Fitting an antibody to a greasy, lysine-studded site on a DUF493 protein

Hydrophobic side chains usually gain from being buried, while charged ones need water or a polar partner. This site on a DUF493 family protein from a Flavobacteriales bacterium mixes the two, with lysines scattered among leucines, isoleucines and aromatic rings. A binder has to cover the greasy patches without stranding the charges.

Target sequence: MRIFAADMDDEKREDLRQKLEAFHTWPSVYIYKFIFPTDIDKLAELKERFPEDVEYSLKSSSTGKYTSVTIKEMVLSADVIFQRYEDVSEIEGIISL

Starting antibody Fv: VH: EVKLHQSGAELVNPGASVKISCKAPGYSSKGELTEWVKQRPGHGLEWIGEIVPGFPFLNYNEKFKDKATFTADTSSNTAYMQLSSLTSDDSAVYYCAKGFLAYWGQGTTVTVSS VL: DIELTQSPSSMYASLGERVTITCKASQDIYKEVNWFQQKPGKSPKTLIYHIFLNADGVPSRFSGSGSGQDYSLIISSLEFEDMGIYYCLQSADDEDTFGGGTKLELK

Predicted structure:
């Protein structure tokens, strides 16, 4: 199941936010996973949505046509997590896992 | 209720190959991840890997990268896993799942004869 | 390679009991733990996913908890339908790893 959907209604979003706040003591590490067609411009667009000091781990598909990115960020709240997913949703062709 | 339909049971000789199908409901998954899982008695569940239909994205568990090959046909909403060079260790139930392991197929039993 | 150790491997419990199943990771998995139930002859069913969220239709008596390397699935009051095998899975790295499973049987 995907945690975040770009069209999530406000009630579901608030319920998820409260659960994330309940289960974390901030600051806490959150792990994002994205996949997209291998494209240096897409990677650059993705990196622009995150602070410069986050940890990236890259893996290419077996054919080299797709890139998988795992991002570990020390986040201060659930609202930061939502903001990241919303910002990345603006990038065409990126799948959030 | 969403159900994935897998191909039927296979009885095969050692050294052969088998191809298991996994069909989703009659609409496109729009890049939904398909995952494959092995279950052998006494060994529990093992994650084999994943494919995103419609994208050439494949991620294999290192243990299975020389055993399993994933393909997909987006026009028929069907994912495939081929298992090669079969041995008795490959006798298991194989599951497909979608939506980050949210919906599961019924399983396909593969039996490699001795 | 992240290893998960599930405990116990099997257990008996009575109706209405609180049941706790544990999953210990070889390194921090940042709460990226999922829990599955499998009944005999059936496919696995997702119970708990991503940071202790109950899947749709999963009763509130099921809950997940933990941090760092130590995680638990809790059944607050065991019901007859809860018999089966329970698995944890970590998804903190690029390769998912299952725990060994816990068989839950009624006394």
């Amino acid at each position: 199941m995907r945690i975040f959907a770009a069209d999530m209604d406000d009630e579901k979003r608030e319920d998820l936010r409260q659960k994330l706040e309940a289960f974390h003591t901030w600051p806490s590490v959150y792990i994002y996973k994205f996949i997209f067609p291998t494209d240096i411009d897409k990677l650059a667009e993705l990196k622009e949505r995150f602070p410069e000091d986050v940890e990236y781990s890259l893996k290419s598909s077996s054919t080299g046509k797709y890139t998988s990115v795992t991002i570990k960020e020390m986040v201060l709240s659930a609202d930061v997590i939502f903001q990241r997913y919303e910002d990345v949703s603006e990038i065409e062709g990126i799948i959030s896992l | 209720e969403v159900k994935l339909h897998q191909s039927g049971a296979e009885l095969v000789n050692p050294g052969a190959s088998v191809k298991i199908s996994c069909k989703a409901p009659g609409y496109s998954s729009k890049g939904e991840l398909t995952e494959w899982v092995k279950q052998r008695p006494g060994h529990g569940l093992e994650w084999i890997g994943e494919i995103v239909p419609g994208f050439p994205f494949l991620n294999y568990n290192e243990k299975f990268k020389d055993k399993a090959t994933f393909t997909a046909d987006t026009s028929s909403n069907t994912a495939y896993m081929q298992l090669s060079s079969l041995t008795s260790d490959d006798s298991a139930v194989y599951y497909c799942a979608k939506g980050f392991l949210a919906y599961w197929g019924q399983g396909t039993t593969v039996t490699v004869s001795s | 390679d992240i290893e998960l150790t599930q405990s116990p491997s099997s257990m008996y419990a009575s109706l209405g009991e609180r049941v706790t199943i544990t999953c210990k990771a070889s390194q921090d998995i940042y709460k990226e733990v999922n829990w599955f139930q499998q009944k005999p002859g059936k496919s696995p069913k997702t119970l708990i996913y991503h940071i202790f969220l109950n899947a749709d239709g999963v009763p509130s008596r099921f809950s997940g908890s933990g941090s760092g390397q130590d995680y638990s699935l809790i059944i607050s009051s065991l019901e007859f339908e809860d018999m089966g095998i329970y698995y944890c899975l970590q998804s903190a790295d690029d390769e998912d790893t299952f725990g060994g499973g816990t068989k839950l049987e009624l006394k």

The structures and binding effects here are all predictions from computer-generated interfaces, and none is measured. Antibody residues are marked VH or VL and numbered sequentially along each chain. Each design is compared with the working design, the best one so far.

Does VL L53V, in CDR-L2, make the antibody bind more tightly or more loosely? Result: neither, as predicted binding is about the same. Leucine lies against target L16 and K19 on a helix, while the shorter valine reaches only K19. VL H50 also trades its hydrogen bond to target Y30 for contact with target M1. The L16 contact seems dispensable, but leucine stays.

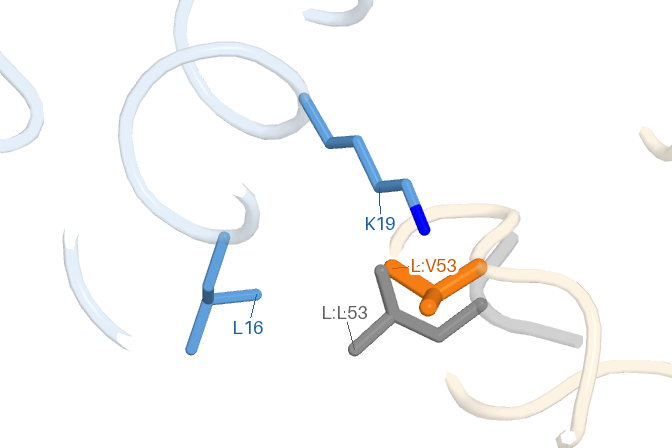
VL L53V beside target L16 and K19, with the old side chain gray, the new one orange and the target's residues blue. Only one of the repeated predictions is pictured each time, with dashes for its possible hydrogen bonds; the text counts only contacts that most of the models share.

Is the design with VL E32L and VL F52H better, worse or the same? Result: worse, by prediction. Originally the CDR-L1 glutamate grazes target I31 and the CDR-L2 phenylalanine rests on target F23. The variant has no reliable modelled pose, so contacts cannot explain the loss or assign it to either substitution. Both are dropped.

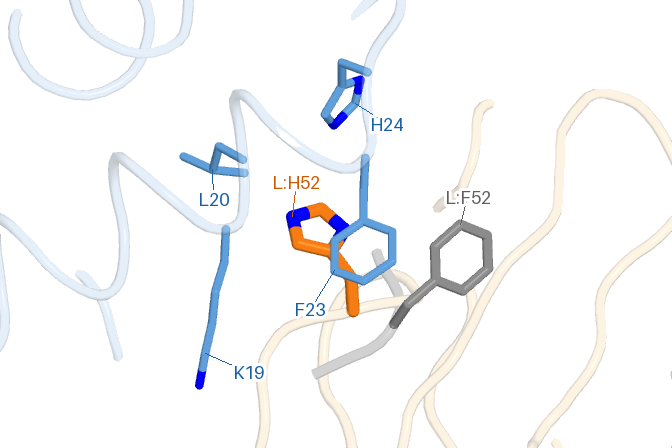
VL F52H with target K19, L20, F23 and H24.

Does VH F100L, in CDR-H3, strengthen the hold on the target? Result: no, computed binding stays roughly where it was. Phenylalanine covers target M1, and leucine touches both M1 and R2. A ring is apparently unnecessary for covering the methionine, but the working design is unchanged.

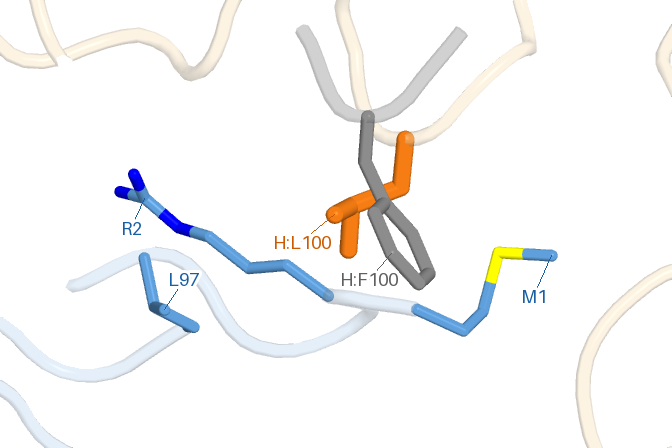
VH F100L with target M1, R2 and L97.

Would a colleague be right to expect poorer binding from VL E32I? Result: yes, the prediction is worse. Isoleucine might seem a natural neighbor for target I31, which glutamate only brushes, yet the complex cannot be modelled with confidence. This spot may need a side chain with a polar group, though no contacts are available to show it. Glutamate stays.

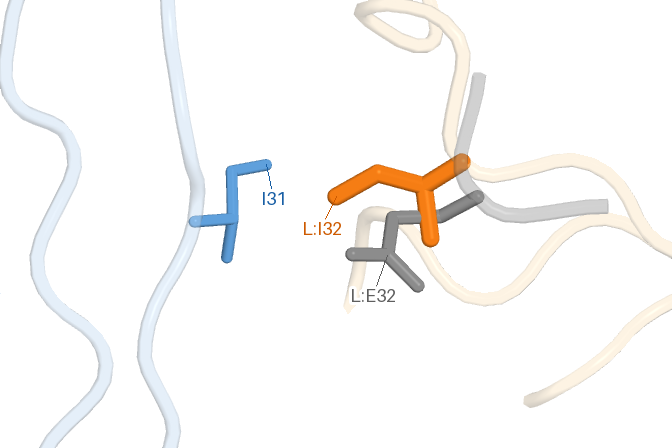
VL E32I next to target I31.

Is VH F55M, in CDR-H2, a gain, a loss or neutral? Result: neutral in the model. Methionine meets target Y66 and I95 just as phenylalanine does, so a flexible hydrophobic chain can evidently stand in for the ring. It is not adopted.

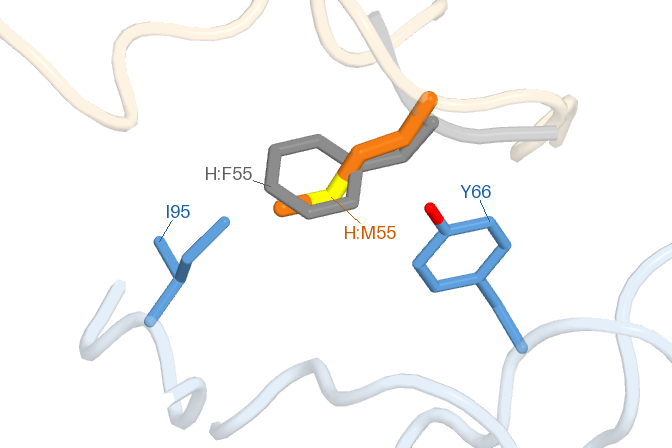
VH F55M with target Y66 and I95.

Does VL D56E tighten or loosen binding? Result: neither, with predicted binding much as before. Neither acid makes a lasting contact with the target from this CDR-L2 position, so the extra carbon has little to act on. Aspartate remains.

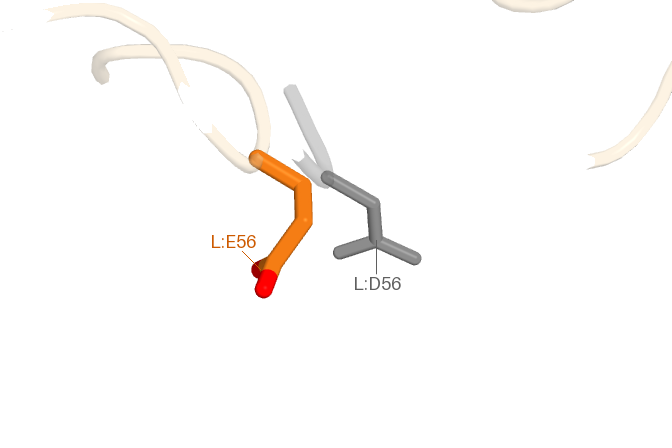
VL D56E, with no target residue near enough to draw.

Do VH P56G and VH G99V together leave binding better, worse or the same? Result: the same, as computed. In CDR-H2, glycine gives up most of proline's contact with target Y66, while VH F55 gains a backbone hydrogen bond to that tyrosine. In CDR-H3, valine loses glycine's backbone hydrogen bond with target M1. These changes may offset each other, and neither substitution is kept.

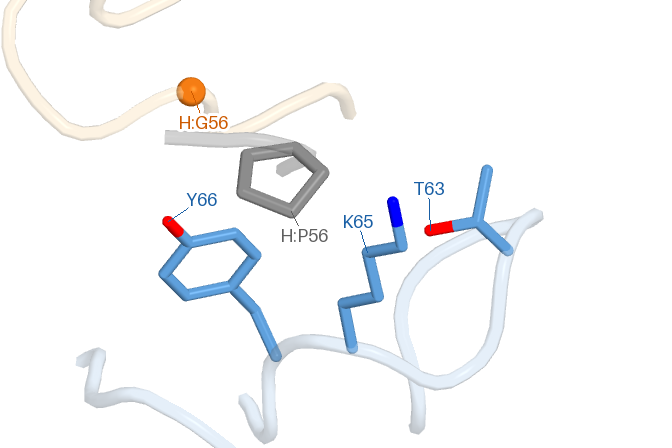
VH P56G with target T63, K65 and Y66.

Do VH F55I and VH F100Y strengthen the antibody's grip? Result: yes, predicted binding is stronger. Isoleucine keeps target Y66 but loses I95. Tyrosine extends from target M1 to R2 and L97 and hydrogen-bonds to R2, a plausible benefit of adding a hydroxyl beside an arginine.

CDR-H2 also engages the target's S61–T63 loop, partly through backbone hydrogen bonds, while VL H50 and VL I51 give up some contacts around target H24 and Y30. Neither substitution is tested alone, so the credit belongs to the pair. Both enter the working design.

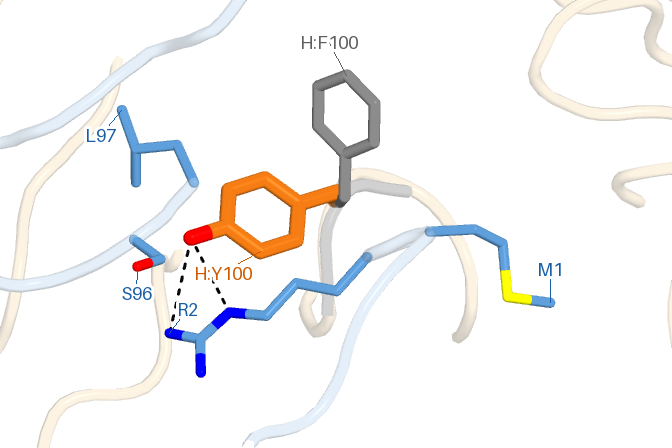
VH F100Y with target M1, R2, S96 and L97.

Is it true that VL Y30F, in CDR-L1, binds more poorly? Result: no, modelled binding is comparable. Both rings lie against target V29, I31 and K72, which suggests that the hydroxyl contributes little here. Tyrosine is retained.

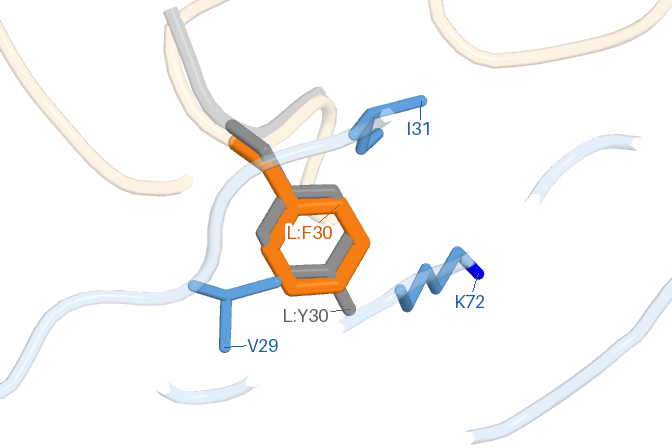
VL Y30F with target V29, I31 and K72.

Does VL K31Y count as a gain, a loss or neutral? Result: a predicted gain. Lysine and tyrosine both contact target H24 from CDR-L1, and VL H50 now hydrogen-bonds to that histidine. The ring may fit better, or removing a positive charge may help on a lysine-rich surface. The substitution is carried forward.

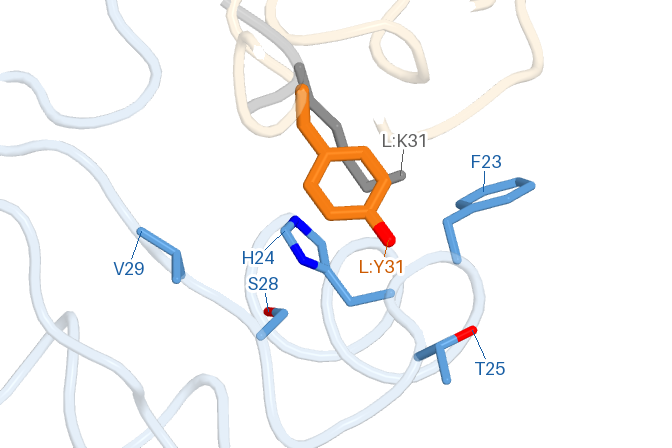
VL K31Y with target F23, H24 and V29.

With VH P56V, VH N59W and VL E32Y, is binding tighter or looser? Result: neither, since the prediction is about level. Valine loses proline's backbone hydrogen bonds to target S61 and T63 and its packing on K65 and Y66. Tryptophan replaces a hydrogen bond to target K59 with packing against K33, K59 and L97.

VL E32, which in the working design forms a salt bridge with target R2, becomes a tyrosine that hydrogen-bonds to the backbone of target I31. That polar group may explain why tyrosine seems tolerated where isoleucine is not. The pose also shifts, making individual effects hard to read, and none of these substitutions is kept.

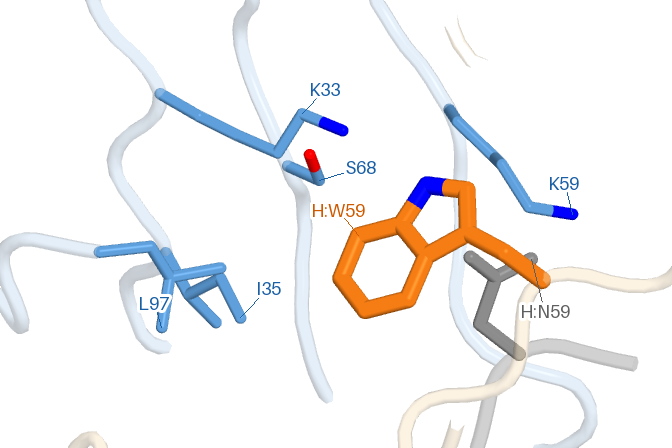
VH N59W with target K33, I35, K59, S68 and L97.

Is the design with VH V52I, VH P56V and VL Y31T better, worse or the same? Result: far better, according to the prediction. In CDR-H2, VH V52 only skims target I35, whereas the larger isoleucine settles on target I95. VH V56 again gives up proline's contacts and just grazes target T63. Threonine exchanges tyrosine's packing on target H24 for light touches there and along V29 to I31.

Meanwhile VL H50 reaches target L20, and VL L53 leaves target I3. Better hydrophobic fit may contribute, but the contacts do not fully explain so large a gain, and no single substitution can claim it. All three join the working design.

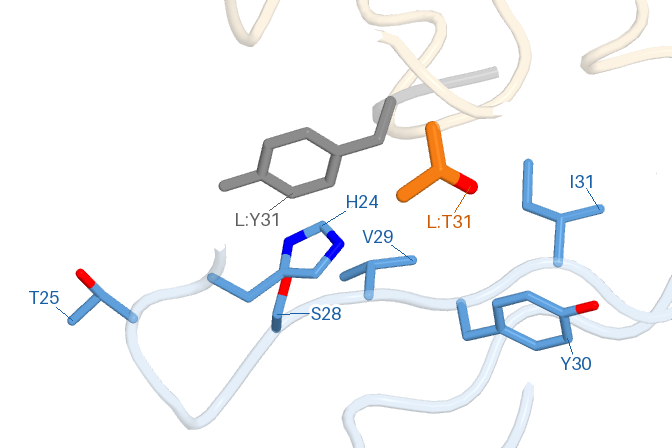
VL Y31T with target H24, V29, Y30 and I31.

Do VH I55Y and VL F52L strengthen binding? Result: no, predicted binding is much weaker. Tyrosine loses isoleucine's contact with target Y66 and only brushes T63. VL F52 spans target K19, L20 and F23, but leucine misses L20. The VL E32 salt bridge to target R2 and the VH Y100 backbone hydrogen bond to target M1 also disappear. Either substitution could be responsible, and both are discarded.

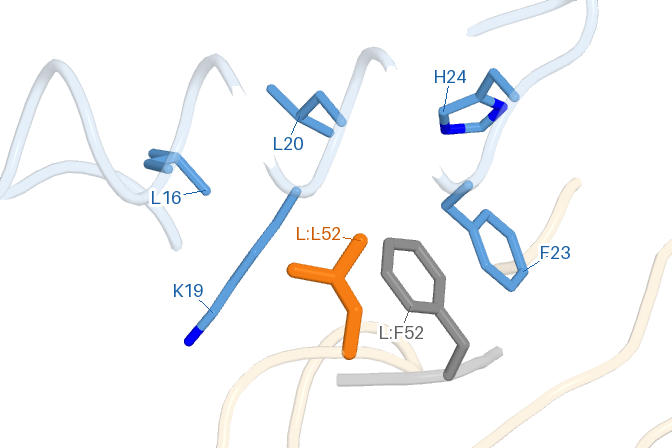
VL F52L with target L16, K19, L20, F23 and H24.

Would a colleague be right that the framework substitution VL Y49I binds more poorly? Result: yes, computed binding is worse. Tyrosine lies across target M1, R2 and I3, while isoleucine reaches only M1. Its neighbor VL H50 loses its hold on target L20 and H24, so the broad ring probably both covers the target's N-terminus and helps position CDR-L2. Tyrosine stays.

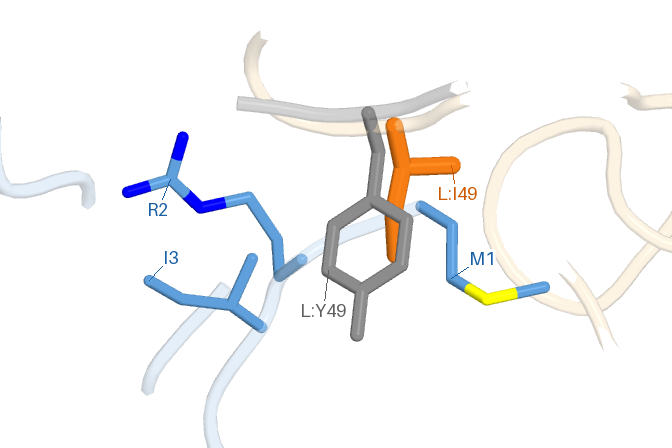
VL Y49I with target M1, R2 and I3.

Is VL F52A a gain, a loss or neutral? Result: a large predicted loss. Alanine still touches target F23 but cannot reach K19 or L20. Other contacts go too, including VL H50 on target L20 and VH I52 on target I95. The phenylalanine appears to anchor the antibody on the helix, consistent with the losses in the pairs that place histidine or leucine here. It stays in place.

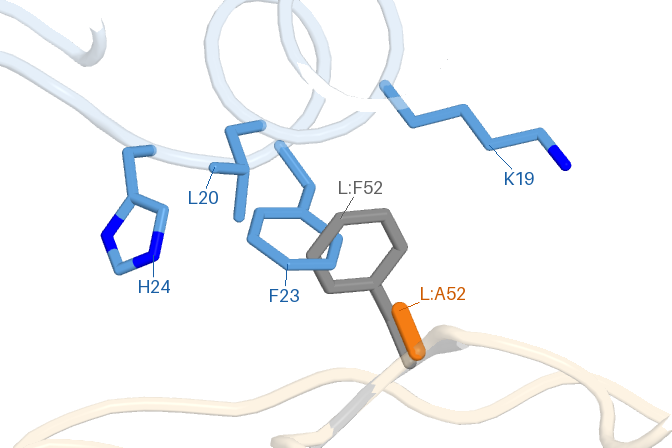
VL F52A with target K19, L20, F23 and H24.

Do VH F57Y and VL D94T make binding tighter or looser? Result: much looser in the model. In CDR-H2, tyrosine keeps phenylalanine's contacts with target I35, S61 and S68 and adds Y66. In CDR-L3, threonine still touches target K59 but cannot form aspartate's salt bridge. VH Y100 also leaves target L97, and VL H50 leaves target L20 and H24. The missing charge pair is a plausible cause, though the added hydroxyl on the ring could also matter. Neither substitution is kept.

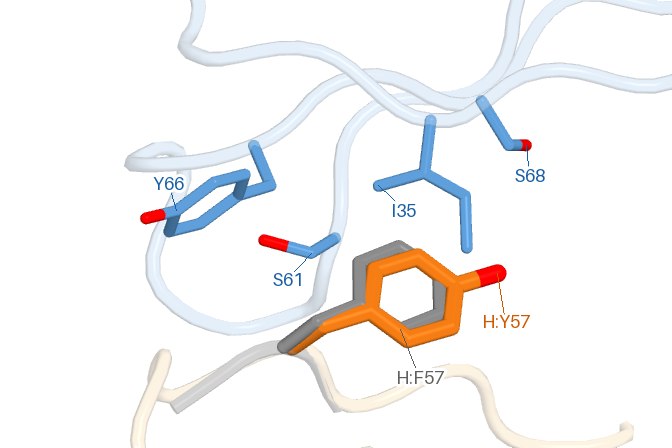
VH F57Y with target I35, S61, Y66 and S68.

The best design overall carries VH V52I, F55I, P56V and F100Y, together with VL K31T. It has a confidently modelled interface and is predicted to bind far better than the starting antibody.

Final sequence: VH: EVKLHQSGAELVNPGASVKISCKAPGYSSKGELTEWVKQRPGHGLEWIGEIIPGIVFLNYNEKFKDKATFTADTSSNTAYMQLSSLTSDDSAVYYCAKGYLAYWGQGTTVTVSS VL: DIELTQSPSSMYASLGERVTITCKASQDIYTEVNWFQQKPGKSPKTLIYHIFLNADGVPSRFSGSGSGQDYSLIISSLEFEDMGIYYCLQSADDEDTFGGGTKLELK

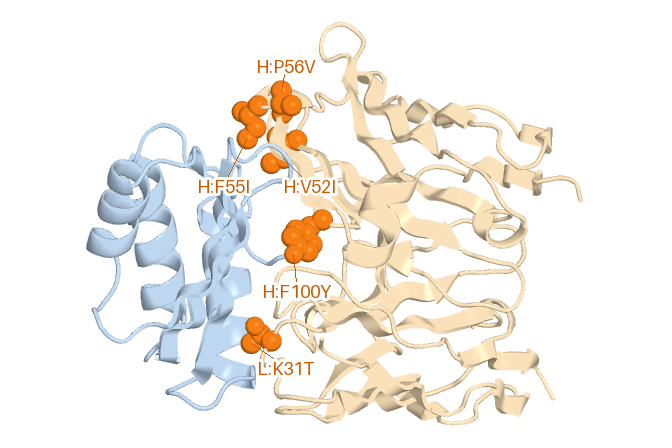
The whole final complex, with the target pale blue, the antibody pale orange and side chains that differ from the start shown as orange spheres.

So what does this target want? The predictions favor broad aromatic side chains at VL 52, across target K19, L20 and F23, and at VL 49, across target M1 to I3. Single substitutions support both. At VL 30, either tyrosine or phenylalanine serves against target V29, I31 and K72. At VL 31, tyrosine is favored over lysine, but the best design's threonine suggests that a ring is optional.

On the heavy chain, the favored arrangement has tyrosine at VH 100 against target M1, R2, K33 and L97, isoleucines at VH 52 and 55 against target I95 and Y66, and phenylalanine at VH 57 against target I35. The evidence for these choices comes from combined substitutions. The best design also answers the target's positive charges, pairing VL E32 with R2 and VL D94 and E95 with K59.

The predictions argue against shrinking the rings at VL 49 and 52 or putting a purely greasy side chain such as isoleucine at VL 32. With less certainty, they also discourage tyrosine at VH 55 or 57 and removing the acid at VL 94.